# Fitting a nanobody to a CENP-V/GFA domain protein

The target is a CENP-V/GFA domain-containing protein from the bacterial family Halomonadaceae, and the sequence here may be just one domain of it.

Target sequence: MSNGPFYQGDCGCGAVTLMATGAPLGAADCDCPDCCGEDGSATRLLFWPEVSVQFAGGFDELEHHRARHGGEKLRCRRCQEWVLTIHEEAGIMALPAEVLPEMTEPVVDDAALLDRLGHR

Starting nanobody: QVQLQESGGGLVQAGGSLRLSCAASGSILSIYGMTWYRQAPGKQREWVATMSPEGNTLYASSVEGRFTLSRDNAKNTVYLQMNSLKPEDTAVYYCNLQRYVTMYWGQGTQVTVSS

Structure prediction before any mutation:
Amino acid sequence: MSNGPFYQGDCGCGAVTLMATGAPLGAADCDCPDCCGEDGSATRLLFWPEVSVQFAGGFDELEHHRARHGGEKLRCRRCQEWVLTIHEEAGIMALPAEVLPEMTEPVVDDAALLDRLGHR
Amino acid sequence: QVQLQESGGGLVQAGGSLRLSCAASGSILSIYGMTWYRQAPGKQREWVATMSPEGNTLYASSVEGRFTLSRDNAKNTVYLQMNSLKPEDTAVYYCNLQRYVTMYWGQGTQVTVSS
Repeated sequence: MSNGPFYQGDCGCGAVTLMATGAPLGAADCDCPDCCGEDGSATRLLFWPEVSVQFAGGFDELEHHRARHGGEKLRCRRCQEWVLTIHEEAGIMALPAEVLPEMTEPVVDDAALLDRLGHR
Repeated sequence: QVQLQESGGGLVQAGGSLRLSCAASGSILSIYGMTWYRQAPGKQREWVATMSPEGNTLYASSVEGRFTLSRDNAKNTVYLQMNSLKPEDTAVYYCNLQRYVTMYWGQGTQVTVSS
């Protein structure tokens, strides 16, 4: 039984899948060393309460890396794509927007989240 | 400390149904996700279905439409209703509780589907 709207996400290659329920806390574009693309371009992040994100398939395929900002970055070991970053003390998970392709609704920008979570 | 106990496995003919149960210690289903995996002989463990703490469900494509998750929070138990069973569903089924990076596994229950 479903208890409301949710969004399915994946790592791009399909080995890791997850669900995000409800709405994100906010969004921001981040170009810090842990977030930027190879060309230095910013990555759009969606910030979710940790309790709203549930790993589904492929949990054992996740590699854990400590980011410079102190969060725990999770990457799919098969395709090496970034899936999310855990900010445990804050109770927040940061997801690259491409991980949730079904999330097409507008999300309020809140760049202060980057400062709060040590991305800047 | 979390303990899990699966039950409900057995032998069934193709086209039949089984209901698996996963009972967890304590009142934890409201804060943990529950996932079923299965492993057939000689194969890697395969994800089957997940129920989030909020009760949202997601299914592997191989079982969607045939398998249904439900739960009874008063009994701290999640159920996997398996209908229209095929020989390909033969496996040991494991339940798994997960929150964050913490995982607990049950011992597994055998499901065998004869043709």

The site on the target includes a strand carrying Gln54, Phe55 and Ala56, the acidic Glu50 and Glu88, and the N-terminal loop. Numbering is sequential along each chain, with no antibody scheme applied.

All structures and outcomes here are computed, and none has been checked by experiment. Each mutant is made from the running best nanobody and compared with it.

## CDR1 and CDR2 along the strand

Thr35→Ala trims a CDR1 side chain that only grazes target Phe55. The mutation is predicted to be tolerated, and the starting design stays the running best. Alanine makes no lasting contact, which suggests the threonine contributes little.

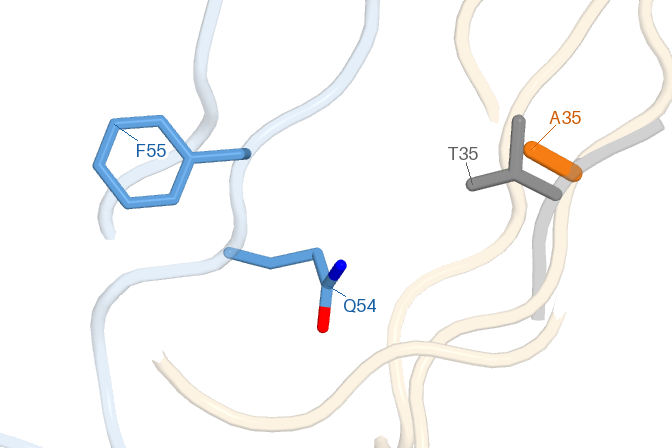
Thr35→Ala beside target Gln54 and Phe55, with the old side chain gray, the new one orange and target residues blue. Here and below, any dashes link polar atoms that lie close in one sampled model; only those that persist from model to model count as bonds in the text.

Gly33→Leu in CDR1 comes with Glu54→Ser in CDR2. The glycine's backbone hydrogen-bonds to target Gln54, while the glutamate skims target Asn3, Thr21 and Ser52. Computed binding goes down. The mutant has no reliably modelled position on the target, so contacts cannot show which mutation is responsible.

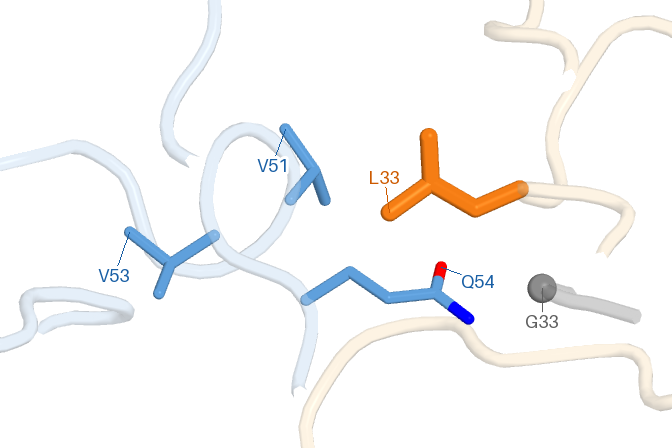
Gly33→Leu near target Val51, Val53 and Gln54.

Thr50→Gln lengthens a CDR2 residue that rests against target Ala56. The predicted effect is negative. No trustworthy binding geometry emerges, though a longer polar side chain may be hard to fit against the strand.

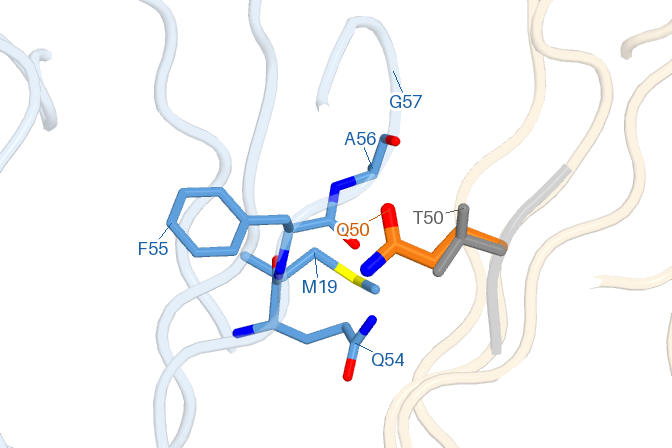
Thr50→Gln laid onto the earlier design's pose, near target Met19 and Gln54 through Gly57.

## The N-terminal loop and the CDR3 contacts

Asn56→Tyr in CDR2 is paired with Val101→Ala in CDR3. The asparagine lies against target Phe6, and the valine against target His64 and Ile86. This mutant is predicted to bind better and becomes the running best. The tyrosine spreads over target Asn3, Gly4, Phe6 and Thr21 and hydrogen-bonds to the Gly4 backbone, while the alanine makes only glancing contact. The ring's coverage of the loop is a plausible cause, but neither mutation is tested alone.

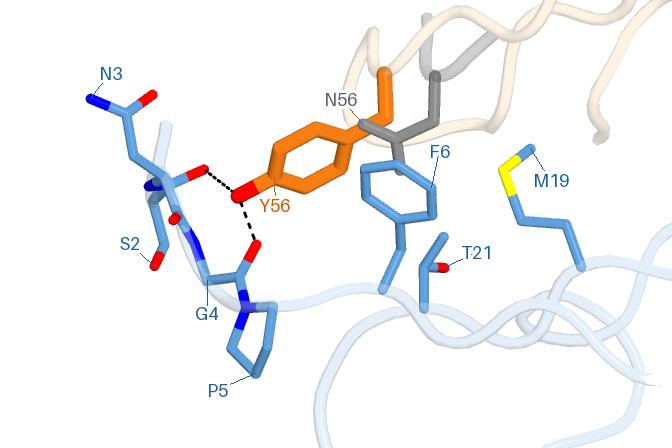
Asn56→Tyr with target Asn3, Gly4, Phe6 and Thr21.

Tyr56→Trp enlarges the ring lying on that loop. Computed binding is about level, so tyrosine stays. Tryptophan covers target Gly4, Pro5 and Gly22 without the hydrogen bond, hinting that a broad aromatic face matters more than the hydroxyl.

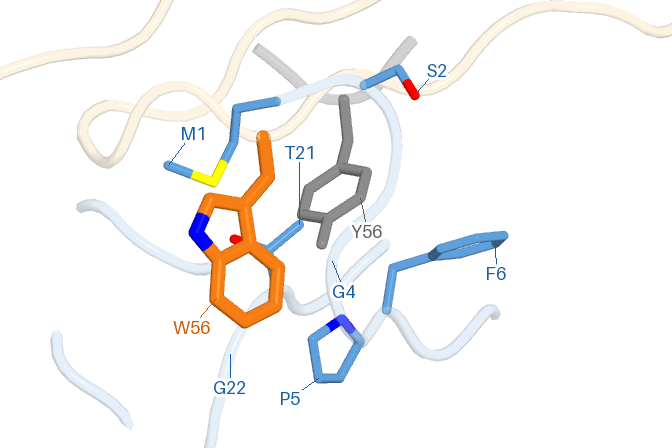
Tyr56→Trp with target Gly4, Pro5 and Gly22.

Tyr100→Phe removes the hydroxyl from a CDR3 residue that leans on target Glu50 and Glu88 and hydrogen-bonds to Glu50 through its own backbone. The mutation is predicted to be advantageous and is carried forward. The nanobody shifts, and phenylalanine keeps those contacts while adding target Ile86 and Gly91. A fully nonpolar ring probably settles more easily against the isoleucine. Binder Tyr32 also gains a hydrogen bond to target Glu50.

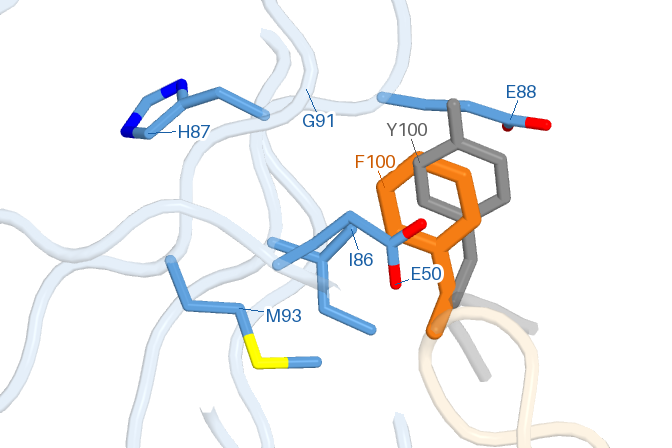
Tyr100→Phe among target Glu50, Ile86, Glu88 and Gly91.

Further along CDR3, Met103→Phe replaces a side chain touching target Phe59. The predicted effect is neutral, and methionine remains. The ring also reaches target Phe55 and Leu62, but binder Gln98 loses a hydrogen bond to target Gln54, so gains and losses may cancel.

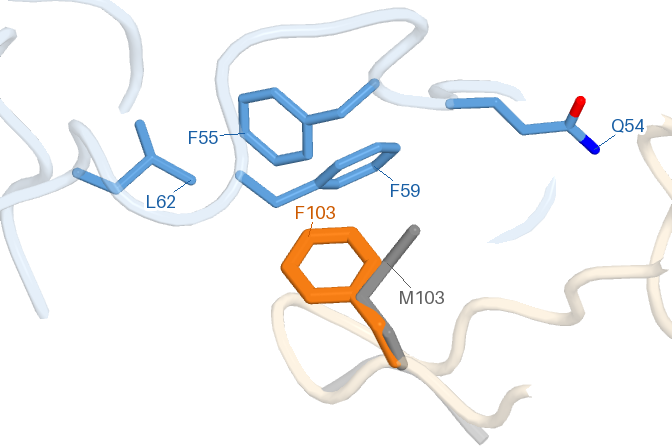
Met103→Phe with target Phe55, Phe59 and Leu62.

## CDR1 around target Glu50

Tyr32→Arg changes a CDR1 residue that hydrogen-bonds to target Glu50 and sits against Val51. Computed binding goes up, and arginine joins the running best. It forms a salt bridge with Glu50 while preserving the Val51 contact. Arginine likely suits this spot because its charged tip complements the acid and its long stem can still lie on the valine.

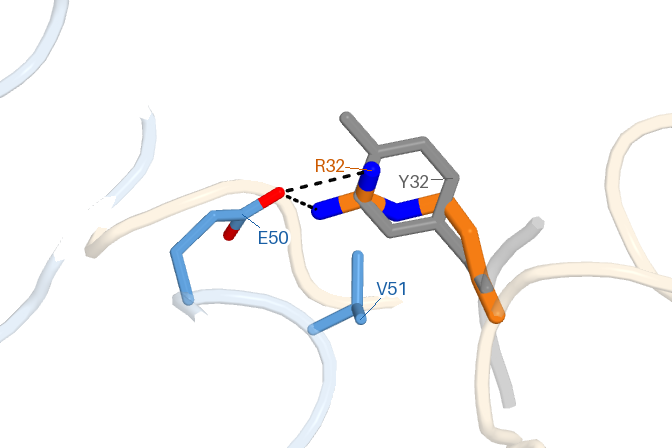
Tyr32→Arg beside target Glu50 and Val51.

Arg32→Asn and Tyr56→Met together replace that salt-bridging residue and the ring now covering target Asn3, Gly4 and Pro5. The pair is predicted to be severely damaging. Asparagine finds no stable partner, and methionine holds only Gly4 and Pro5. Losing the charge pair and thinning the loop contact could both contribute.

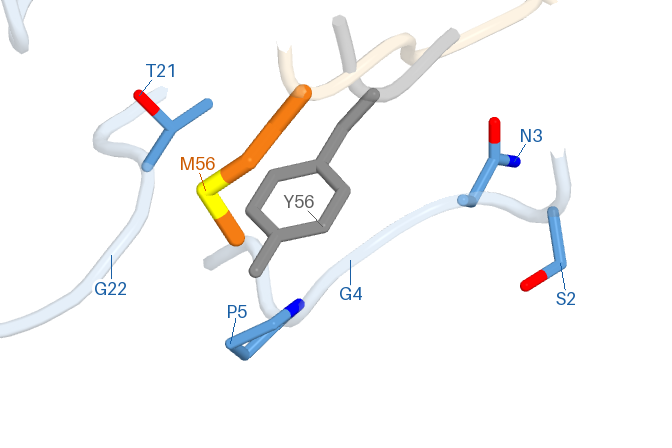
Tyr56→Met near target Asn3, Gly4 and Pro5.

Gly33→Gln adds a side chain where the binder now just brushes target Gln54. The mutant is predicted to bind worse. Glutamine does nestle against Gln54, but binder Tyr37 and Trp47 lose their packing on target Ala56, and binder Glu54 loses its hydrogen bond to target Thr21. Bulk here seems to unsettle the surrounding fit.

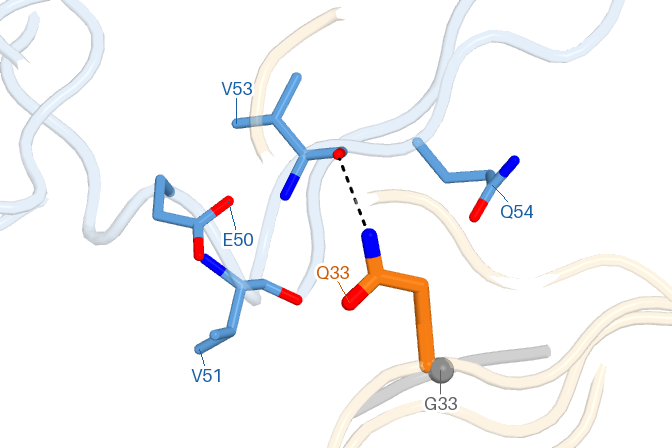
Gly33→Gln with target Glu50, Val51, Val53 and Gln54.

## Across the loop and the strand

Tyr56→Pro and Thr57→Asn alter CDR2 neighbors, one lying on target Asn3 through Pro5 and the other in faint contact with target Phe6. Computed binding goes down sharply. Proline reaches Asn3 and Gly4, and the new asparagine hardly meets Asn3. Proline offers less surface and restricts the backbone, which may matter, although its share cannot be separated.

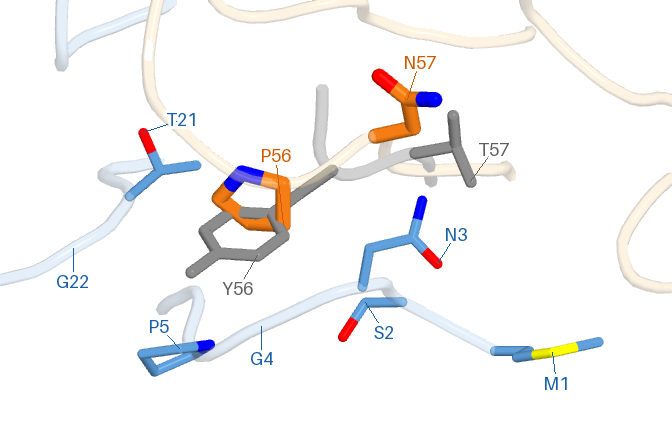
Tyr56→Pro and Thr57→Asn along target Met1 through Pro5.

Thr35→Glu puts a charge in place of a residue lightly touching target Gln54. The predicted effect is negative. Glutamate hydrogen-bonds to the backbone of target Gly57, but the nanobody moves, and its framework Tyr37 loses hydrogen bonds to the backbone of target Phe55 and Ala56. The new bond appears to be a poor trade for that hold on the strand.

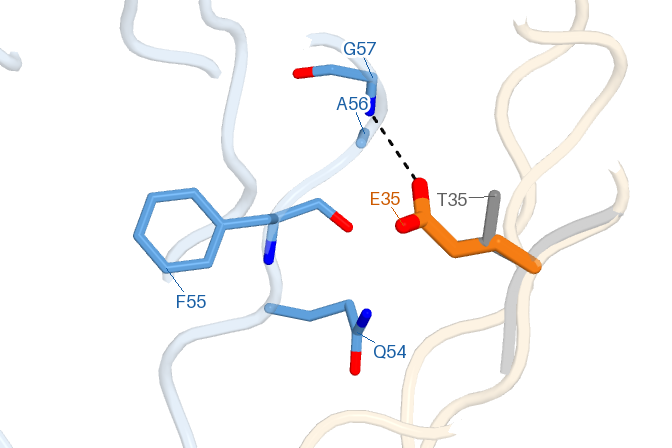
Thr35→Glu near target Gln54 through Gly57, with the old binder laid onto the new pose.

Tyr56→Pro returns alongside Ala101→Ser. The tyrosine covers the target's N-terminal loop, while the alanine sits at the fringe of target His64, Leu74 and Ile86. This mutant is predicted to bind much worse. Proline retains only target Asn3, and serine stays peripheral. That both Pro56 mutants fare badly casts suspicion on this substitution without isolating it.

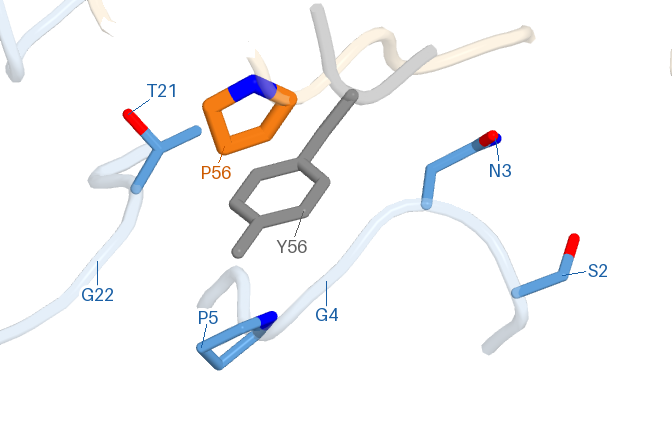
Tyr56→Pro beside target Asn3, Gly4 and Pro5.

## The patch around target Ile86

Tyr56→Arg and Phe100→Tyr change both the ring on the target's N-terminal loop and the ring against target Glu50, Ile86, Glu88 and Gly91. The predicted effect is strongly negative, and no dependable complex is modelled. The earlier comparison favors phenylalanine at position 100, but the arginine's part is unknown.

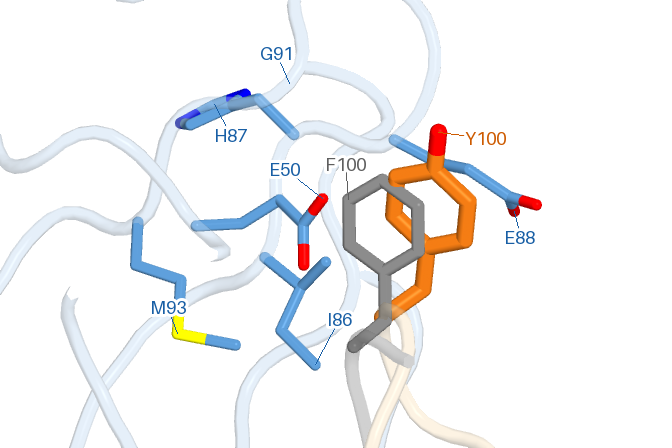
Phe100→Tyr with target Glu50, Ile86, Glu88 and Gly91.

Thr57→Pro is combined with Phe100→Trp, replacing a marginal contact with target Phe6 and the ring on the Ile86 patch. Computed binding goes far down. Tryptophan keeps the same partners as phenylalanine and proline grazes target Asn3, so local contacts explain little. Elsewhere, binder Tyr37, Thr50 and Leu58 lose interactions, a disturbance either mutation might cause.

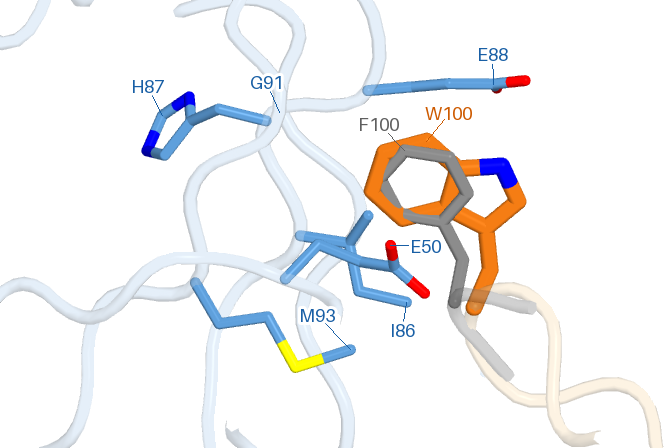
Phe100→Trp among target Glu50, Ile86, Glu88 and Gly91.

## Around target Gln54

In the binder, Glu54→Thr accompanies Gln98→Asn. The glutamate hydrogen-bonds to target Thr21. The CDR3 glutamine lies against target Gln54 and Phe55 and hydrogen-bonds to the backbone of Val53 and Phe55. Together the mutations are predicted to be highly damaging. Threonine has no persistent contact, while asparagine keeps the backbone bonds but loses the Gln54 packing. Shorter reach at either position may be the cause.

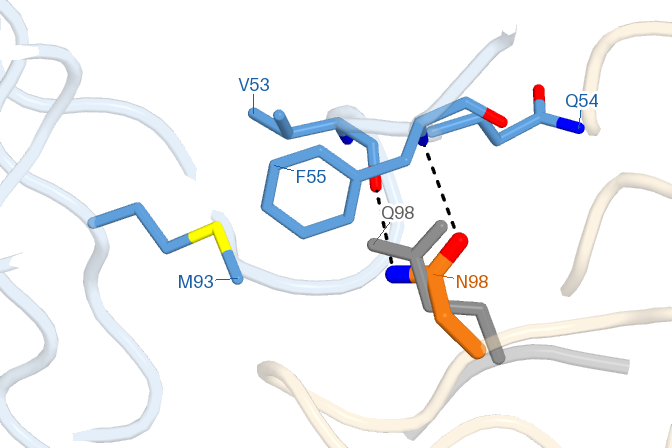
Gln98→Asn beside target Val53, Gln54 and Phe55.

Thr35→Leu swaps the small polar residue skimming target Gln54 for a larger nonpolar one. The predicted effect is positive, making this the running best. Leucine packs against Gln54, and binder Thr50 gains contact with target Phe6. With alanine neutral and glutamate unfavorable, the likely benefit is filling space without adding charge.

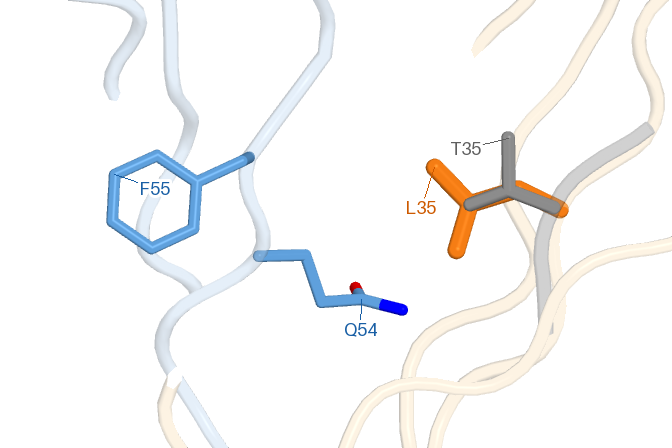
Thr35→Leu next to target Gln54 and Phe55.

Gly33→Arg places a long, positive side chain where glycine makes slight contact with target Gln54. The mutant is predicted to bind far worse. The new arginine contacts target Val51 and Gln54 and forms a salt bridge with Glu50, but binder Arg32 loses its own bridge, and binder Tyr56 slips off target Gly4. The two arginines appear to compete for one acid.

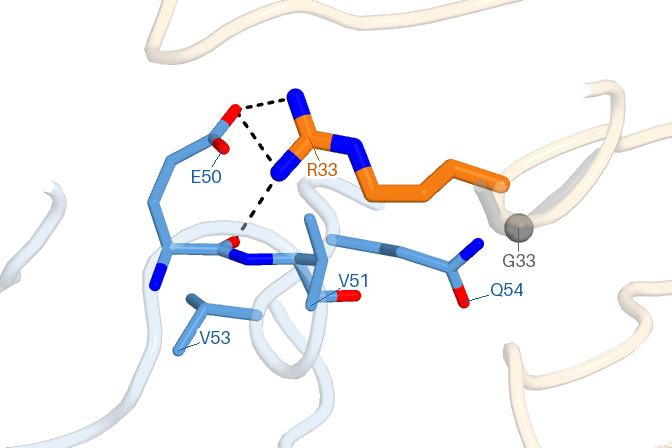
Gly33→Arg with target Glu50, Val51 and Gln54.

## The whole interface

The best design overall carries Tyr32→Arg, Thr35→Leu, Asn56→Tyr, Tyr100→Phe and Val101→Ala. It is predicted to bind far better than the starting nanobody, and its interface is modelled with confidence.

Final nanobody: QVQLQESGGGLVQAGGSLRLSCAASGSILSIRGMLWYRQAPGKQREWVATMSPEGYTLYASSVEGRFTLSRDNAKNTVYLQMNSLKPEDTAVYYCNLQRFATMYWGQGTQVTVSS

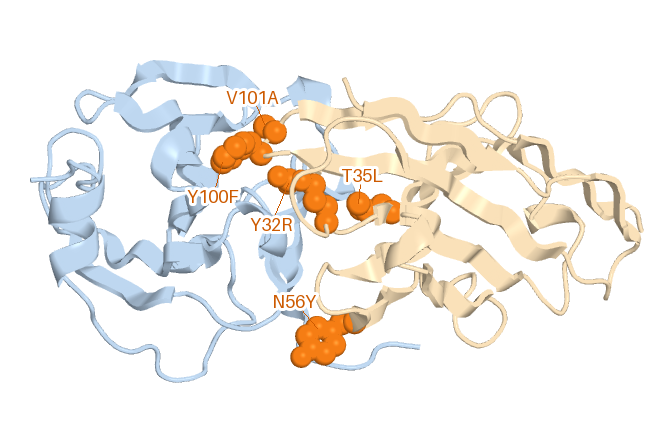
The final complex, with the target pale blue, the binder pale orange and side chains that differ from the start as orange spheres.

The predictions favor a binder with arginine at 32 to pair with target Glu50, phenylalanine at 100 on the Ile86 patch, and a large aromatic at 56 over the target's N-terminal loop. Along the strand, they favor a nonpolar leucine at 35 against target Gln54, with binder Tyr37 and Gln98 hydrogen-bonding to the target backbone and binder Glu54 reaching target Thr21.

They disfavor bulky replacements for binder Gly33, glutamate at 35 and glutamine at 50. Proline at 56 or 57 also looks risky, though it appears only in double mutants. On this surface, a new contact is often predicted to bring no benefit when it displaces existing ones.